# Fitting a nanobody to a molybdenum cofactor guanylyltransferase

A loop histidine, with a proline two residues along, marks this site on a probable bacterial molybdenum cofactor guanylyltransferase. A short strand and an arginine-bearing helix complete the surface. All structures and effects described here came from prediction, and real binding may differ.

Target: MESISVFILIGGRNKRFGSAKWGAKINTHTVIERILRTCVIFDKIFLIGKKQPNDLIHLPFLKDMLEINAPINGLYTALEKTTTDWILLLSCDLPLISKDILLELMNNIHKSKNIIIPKVNGRLQPTCALYNRKLKNYCFKQIKNQELSLTKFVMNHDSHYIDFSIQSETFLNMNTKNDLRAAKKILSSKMSSK

Starting nanobody: QVQLQESGGGLVQAGGSLRLSCAGSGRTFSIFLMAWFRQAPGKEREFVSSILIKDGITVYRDSVKGRFTIARDNAANAVYLQMNSLKPEDTAVYYCAAFDIEELKDYWGQGTQVTVSS

A model of the two together, with the target as the first chain:
């Protein structure tokens, strides 16, 4: 099985959300606790952000290497620091992501594709995707050219897309307190599937 | 469920060394991370060092980097903190902690005193 490092983007406080998303509770557990439990299948786990939160001081942390405020900085940081050929970039904006989704991404690693990425109802999920470390210099070049879109990065490279539209609830994007409430409702309705 | 027992504390002169041990017993198979914290009188408990059990990645508080080394012995269910170049500021009760990823619970030892005299 391919050895994979996961890099979790914790970000800073989101103005629409009003507090740090990684610390929001869904039932009895924080978003970061849920994501860490999902990620135990990976060989190495790191957090990436601008500043290490005091509540997460005990976890491996990498500061964004470049002076830009965009998720592509996290991708570049992961590709520069990785000791594995493949990395997972994963955002705390996806609090309901499951092991089954991540395992399916891993099962689709190709020798000829450098990106394995979900597509959900026509939308790419670049912060829940596998990237090959050979993309580092391309990532840096795109940043230097002032193109900060991860979606454009994915579209400009050899990518394998996996349609997860049937599992769209698992990809709930949490940007607001209403989204947090939606996440809680979805999880409560699925407690018996555990 | 998980019980932690620290040992190895004591009195040492500045510049000296100590090695702390933390032995875990009970249901330890889902422990994700083990850590050392410390608390000086009148101060809040502060992080010192941690190690992820699966991959061995270590984290250190900046003020102890280069002086302290955390290591694990998975067969003995134990972690160690080698403390070199000790300073009076390192005087504290040192606590071992373990974080269970399946239950999402913290477990804490009772602490061991480290005193560094000038």
């Amino acid at each position: 099985m391919e050895s994979i490092s996961v890099f979790i983007l914790i970000g800073g406080r989101n103005k629409r959300f009003g507090s740090a998303k990684w610390g929001a509770k869904i039932n009895t557990h924080t978003v970061i606790e849920r994501i860490l439990r999902t990620c135990v299948i990976f060989d190495k786990i790191f957090l990436i952000g601008k500043k290490q939160p005091n509540d997460l001081i005990h976890l491996p942390f990498l500061k964004d290497m470049l002076e830009i405020n965009a998720p592509i900085n996290g991708l570049y940081t992961a590709l520069e620091k990785t000791t594995t050929d493949w990395i997972l970039l994963l955002s705390c904006d996806l609090p309901l992501i499951s092991k089954d989704i991540l395992l399916e991404l891993m099962n689709n690693i190709h020798k000829s594709k450098n990106i394995i990425i979900p597509k959900v109802n026509g939308r790419l999920q670049p912060t829940c995707a596998l990237y090959n470390r050979k993309l580092k210099n391309y990532c840096f070049k795109q940043i230097k050219n002032q193109e900060l879109s991860l979606t454009k990065f994915v579209m400009n490279h050899d990518s394998h897309y996996i349609d997860f539209s049937i599992q769209s609830e698992t990809f709930l994007n949490m940007n607001t307190k209403n989204d947090l409430r939606a996440a809680k409702k979805i999880l409560s309705s699925k407690m018996s599937s555990k | 469920q998980v019980q932690l027992q620290e040992s190895g504390g004591g009195l040492v002169q500045a510049g000296g060394s100590l090695r702390l041990s933390c032995a875990g017993s009970g249901r330890t198979f889902s422990i994700f991370l083990m850590a050392w914290f410390r608390q000086a009188p009148g101060k809040e408990r502060e992080f010192v060092s941690s190690i992820l059990i699966k991959d061995g990645i270590t984290v250190y508080r900046d003020s102890v980097k280069g002086r302290f080394t955390i290591a694990r012995d998975n067969a003995a269910n134990a972690v160690y903190l080698q403390m070199n170049s000790l300073k009076p500021e390192d005087t504290a009760v040192y606590y071992c902690a373990a974080f269970d990823i399946e239950e999402l619970k913290d477990y804490w030892g009772q602490g061991t005193q480290v005193t560094v005299s000038s």

Numbering is sequential along each chain, without an antibody scheme. Initially, the binder's L33, F47 and S50 gathered around target H58. CDR2 reached target P60 and the K44–F46 strand, while CDR3 lay against the helix carrying target E33 and R37. Each design was made from, and compared with, the best design so far.

## 1. L104->F

L104->F in CDR3 was expected to enhance affinity and was kept. The ring retained leucine's contacts with target H29, E33 and R37 and added R34, probably covering more of these long side chains. Binder E102 also gained a salt bridge to R37.

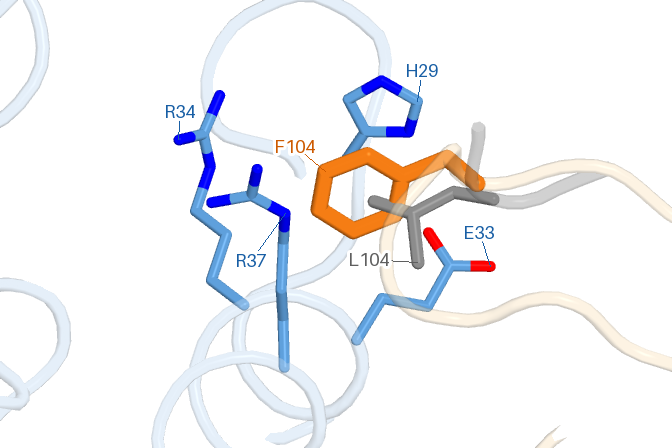
L104->F beside target H29, E33, R34 and R37, with the old side chain gray, the new one orange and the target blue. In every panel, a dashed line is a polar contact in that particular model; the description keeps to bonds found in a majority of the models.

## 2. I57->L

Predicted affinity fell with I57->L in CDR2, so it was dropped. Isoleucine had packed against target K44, F46 and P60, whereas leucine reached only the last two. With size unchanged, the position of the branch presumably mattered.

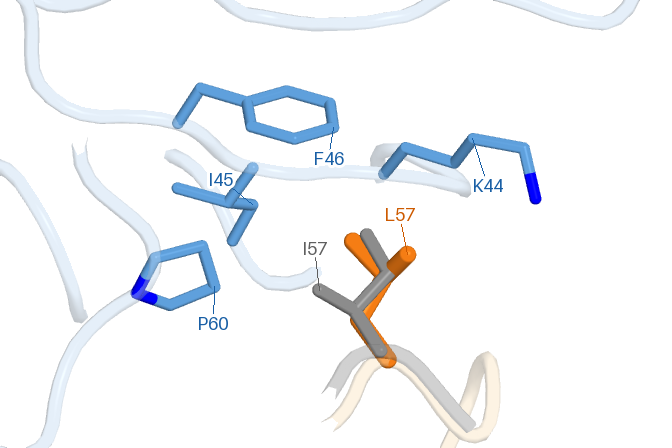
I57->L with target K44, F46 and P60.

## 3. I57->T

I57->T was expected to enhance affinity and was carried forward. Of isoleucine's three partners, threonine kept only target P60, so the contacts do not explain the gain. It does share isoleucine's branched beta carbon, which may suit the local backbone.

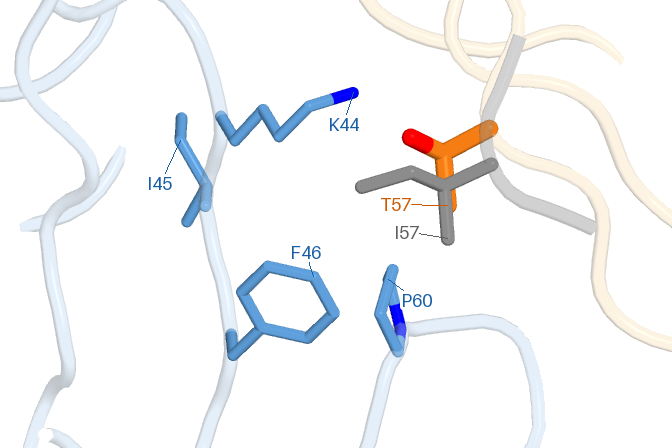
I57->T with target K44, F46 and P60.

## 4. E102->Y/F104->N

The CDR3 pair E102->Y/F104->N was expected to reduce affinity sharply and was discarded. No reliable pose emerged, leaving the new contacts unknown. The mutations removed both a charge paired with target R37 and K99 and the ring covering the helix, so neither can be blamed alone.

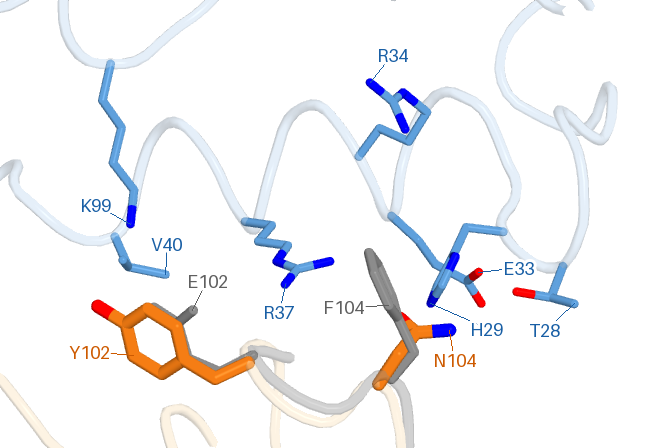
E102->Y/F104->N near target H29, E33, R34, R37 and K99.

## 5. L52->R/T57->A

A large loss of affinity was predicted for L52->R/T57->A, and neither was kept. Arginine left target P60 to hydrogen-bond with the backbone of F42 and D43 and pack on I45, while alanine only grazed P60. Uncovering the proline from two positions may have outweighed the new bonds.

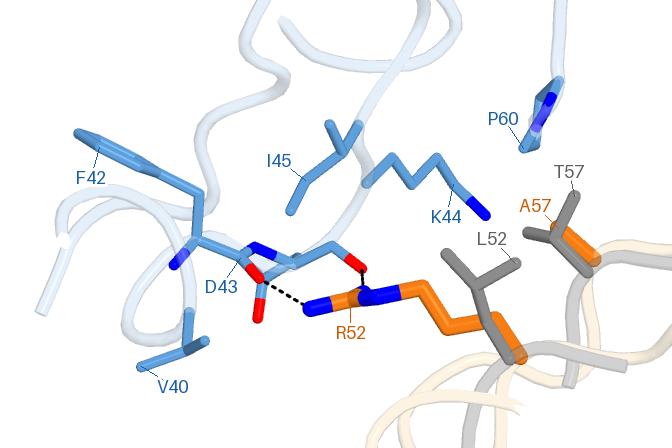
L52->R/T57->A with target F42, D43, I45 and P60.

## 6. D55->T

D55->T in CDR2 was expected to reduce affinity greatly, so aspartate stayed. Packing moved from target K44 to D43, and a potentially favorable charge near the lysine disappeared. Farther away, binder E102 lost its salt bridge and F104 its contact with target R34, suggesting that the disturbance spread.

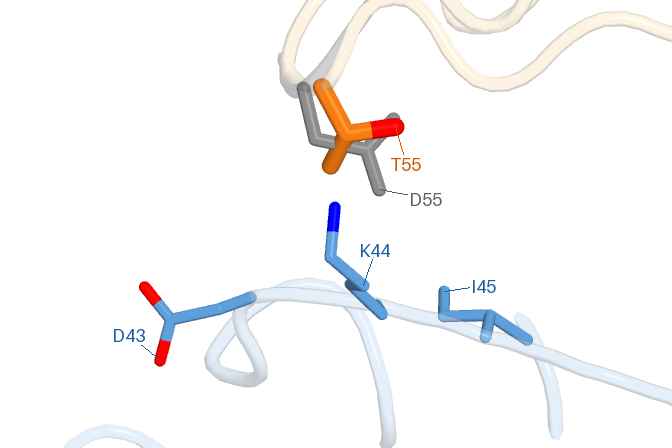
D55->T beside target D43, K44 and I45.

## 7. L52->I/K54->Q

L52->I/K54->Q left expected affinity about the same and was not adopted. Isoleucine still packed on target P60, and glutamine reproduced lysine's hydrogen bonds to the backbone of target V40 and F42. Both replacements apparently did much the same job as the originals.

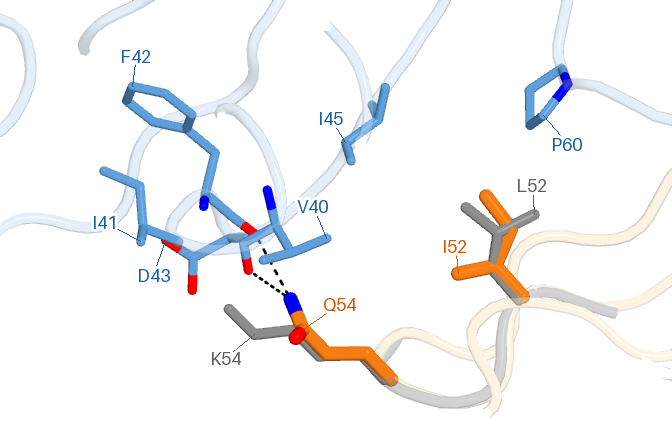
L52->I/K54->Q with target V40, F42 and P60.

## 8. D55->G/F99->Y

Together, D55->G/F99->Y were expected to enhance affinity, giving a new best design so far. Glycine replaced packing on target K44 with a backbone hydrogen bond, perhaps by allowing a closer approach. In CDR3, F99 had made no steady contact, but tyrosine hydrogen-bonded to target E33. Either change could account for the gain.

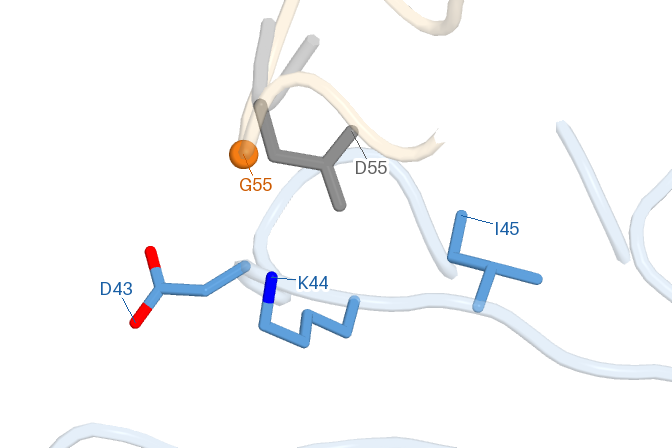
D55->G beside target D43, K44 and I45.

## 9. L52->M/G55->Q/D106->V

Predicted affinity rose with L52->M/G55->Q/D106->V, and all three were retained. Methionine kept target P60 and extended to I45. Glutamine preserved glycine's backbone bond to target K44, packed along D43 to I45, and hydrogen-bonded to the backbone of V40 and F42. Its long amide side chain seems suited to exposed main chain. CDR3 position 106 made no steady contact before or after, and individual contributions were unresolved.

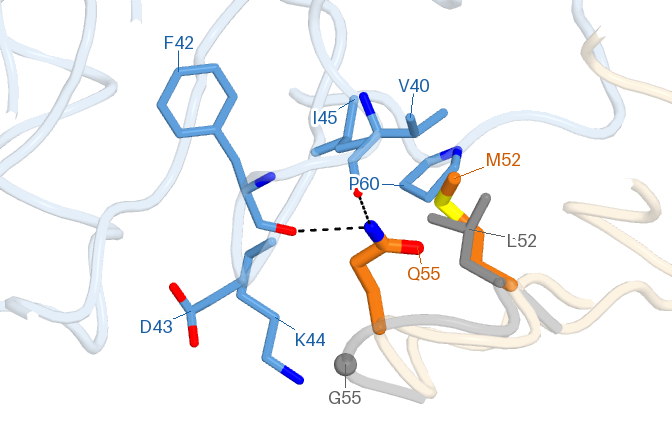
L52->M/G55->Q with target V40, F42, D43, K44, I45 and P60.

## 10. L33->Q

L33->Q in CDR1 was expected to reduce affinity substantially and was rejected. Glutamine still packed on target H58 and even added a bond to its backbone, but binder M52, K54 and Q55 each lost a contact. A nonpolar neighbor for the histidine may help seat CDR2.

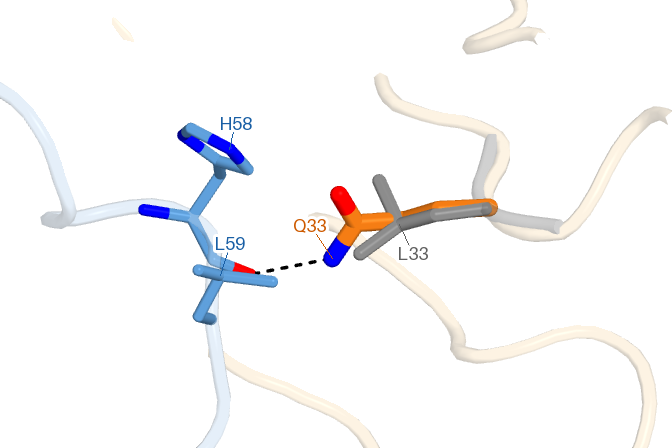
L33->Q beside target H58 and L59.

## 11. M52->I

M52->I lowered expected affinity, so methionine remained. Isoleucine held target P60 but no longer reached I45, and binder K54 and Q55 each lost a hydrogen bond, although Q55 found another. Methionine's longer, flexible chain probably spanned the two hydrophobic residues better.

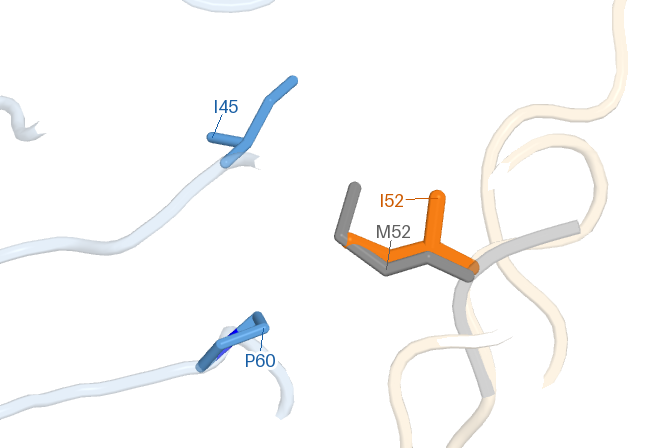
M52->I with target I45 and P60.

## 12. E102->R

Little change in affinity was expected from E102->R, which was not taken forward. Both residues made a backbone hydrogen bond to target R37. The earlier salt bridge was already absent, which may explain why reversing the charge was tolerated.

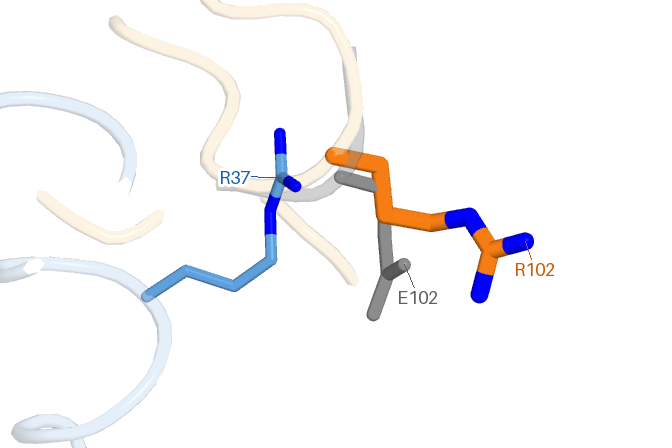
E102->R beside target R37.

## 13. K54->Q

With K54->Q, predicted affinity was essentially unchanged, and lysine stayed. Glutamine kept the hydrogen bond to the backbone of target V40 but lost the one to I41. As in design 7, a neutral donor seemed sufficient.

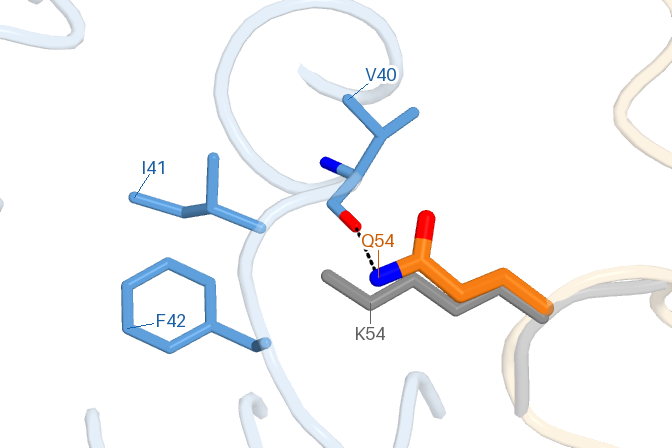
K54->Q with target V40, I41 and F42.

## 14. T57->S

T57->S was expected to reduce affinity and was set aside. Threonine by now packed on target F46 and P60, whereas serine merely brushed K44 and P60. Since both carry a hydroxyl, threonine's branching methyl group was the likely advantage.

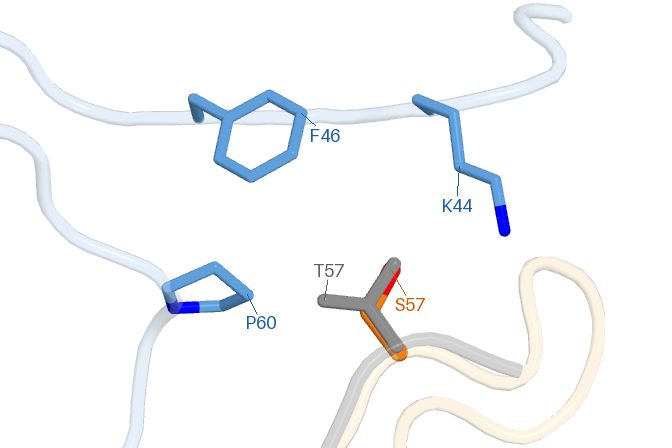
T57->S with target K44, F46 and P60.

## 15. F32->H/L33->G

For the CDR1 pair F32->H/L33->G, expected affinity fell steeply, and both were dropped. F32 had only skimmed target L59, and histidine packed on V40 instead. Glycine gave up leucine's contact with target H58. That loss fits the sensitivity seen in design 10, although it was not isolated here.

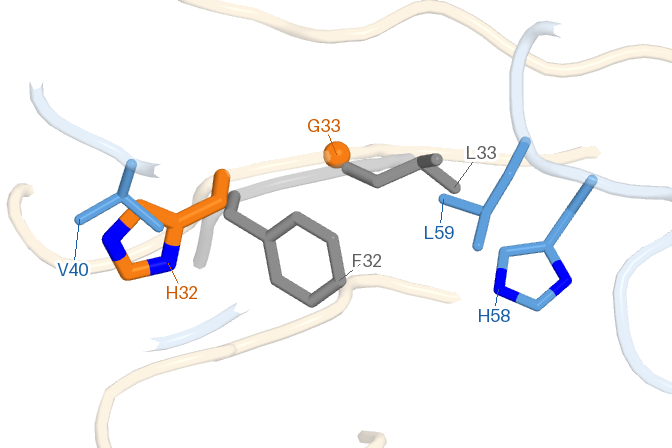
F32->H/L33->G with target V40, H58 and L59.

## 16. V59->A

V59->A in CDR2 was predicted to reduce affinity, so valine was retained. Alanine scarcely reached target P60, where valine had packed, and binder S50 lost its packing on target H58. The two missing methyl groups probably loosened the fit around this loop.

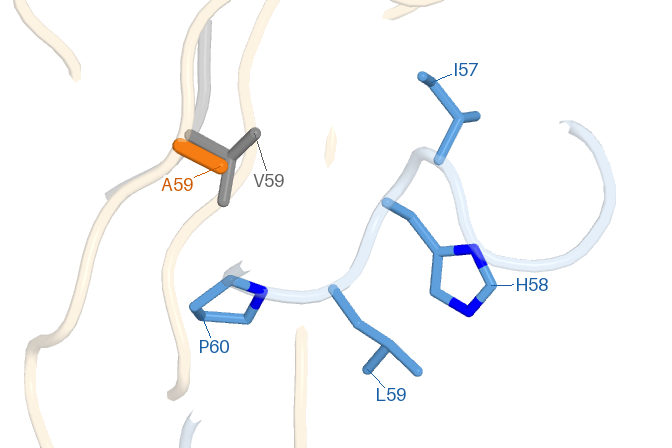
V59->A beside target H58, L59 and P60.

## 17. L33->Y/Q55->Y/F104->R

L33->Y/Q55->Y/F104->R was expected to reduce affinity markedly and was abandoned. The binder shifted, taking all three positions away from their partners on the histidine loop, strand and helix. Y33 bonded to the backbone of target E67, Y55 packed on target Q146, and R104 met target L66 and Y76. Replacing three interface residues at once probably undid the original fit.

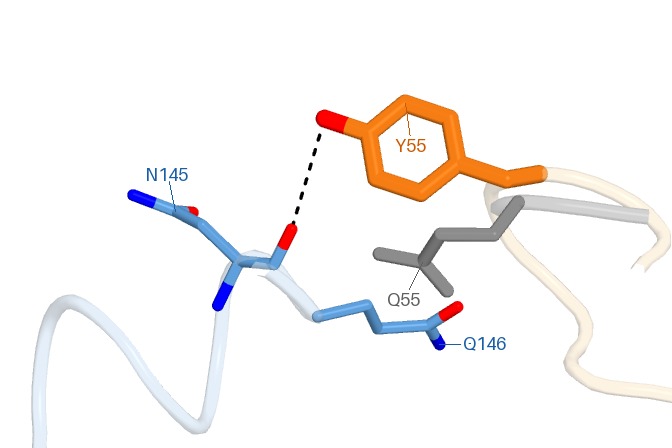
Q55->Y near target N145 and Q146, with the old binder laid onto the new pose.

## 18. K54->Y/F104->K

Lower affinity was expected for K54->Y/F104->K, and the pair was not kept. Tyrosine lost lysine's bonds to the backbone of target V40 and I41 and found no steady partner. K104 gave up the ring's packing on target E33, L36 and R37 and sat near target K25, where like charges may repel. Either mutation could have contributed.

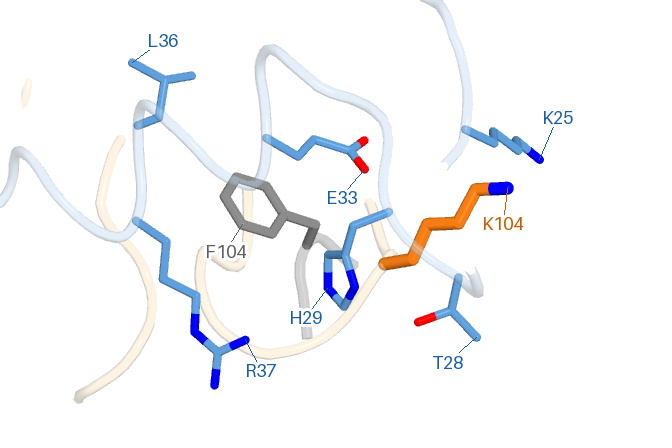
F104->K with target K25, E33, L36 and R37.

## What this target wants

Design 9 was the best overall, with a confidently modelled interface and much higher expected affinity than the start. It carried L52->M/D55->Q/I57->T/F99->Y/L104->F/D106->V.

Final nanobody: QVQLQESGGGLVQAGGSLRLSCAGSGRTFSIFLMAWFRQAPGKEREFVSSIMIKQGTTVYRDSVKGRFTIARDNAANAVYLQMNSLKPEDTAVYYCAAYDIEEFKVYWGQGTQVTVSS

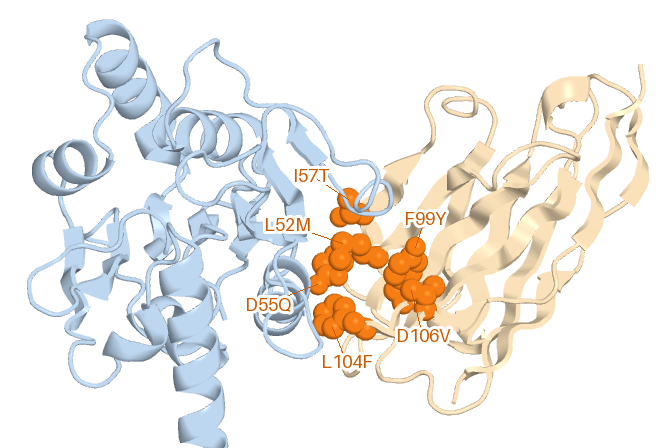
The final complex, with the target pale blue, the binder pale orange and side chains that differ from the start as orange spheres.

Around target H58, the predictions favor nonpolar leucine at binder position 33, alongside F47, S50 and Y99, although the first two were never varied and tyrosine was never introduced alone. Target P60 was best covered by methionine at 52, which also reached I45, and by beta-branched threonine at 57 and valine at 59.

Along the target backbone from V40 to K44, the predictions favor long hydrogen-bond donors: lysine or glutamine at binder 54, and glutamine at 55. On the helix, they favor phenylalanine at binder 104 beside the unchanged I101, while 102 bonded through its backbone and accepted either charge.

They argue against trimming binder 57 or 59, and against glutamine at 33 or threonine at 55. Polar or charged replacements at 104 also fared poorly, though always alongside other mutations. New hydrogen bonds did not raise predicted affinity when the packing around target H58 and P60 suffered.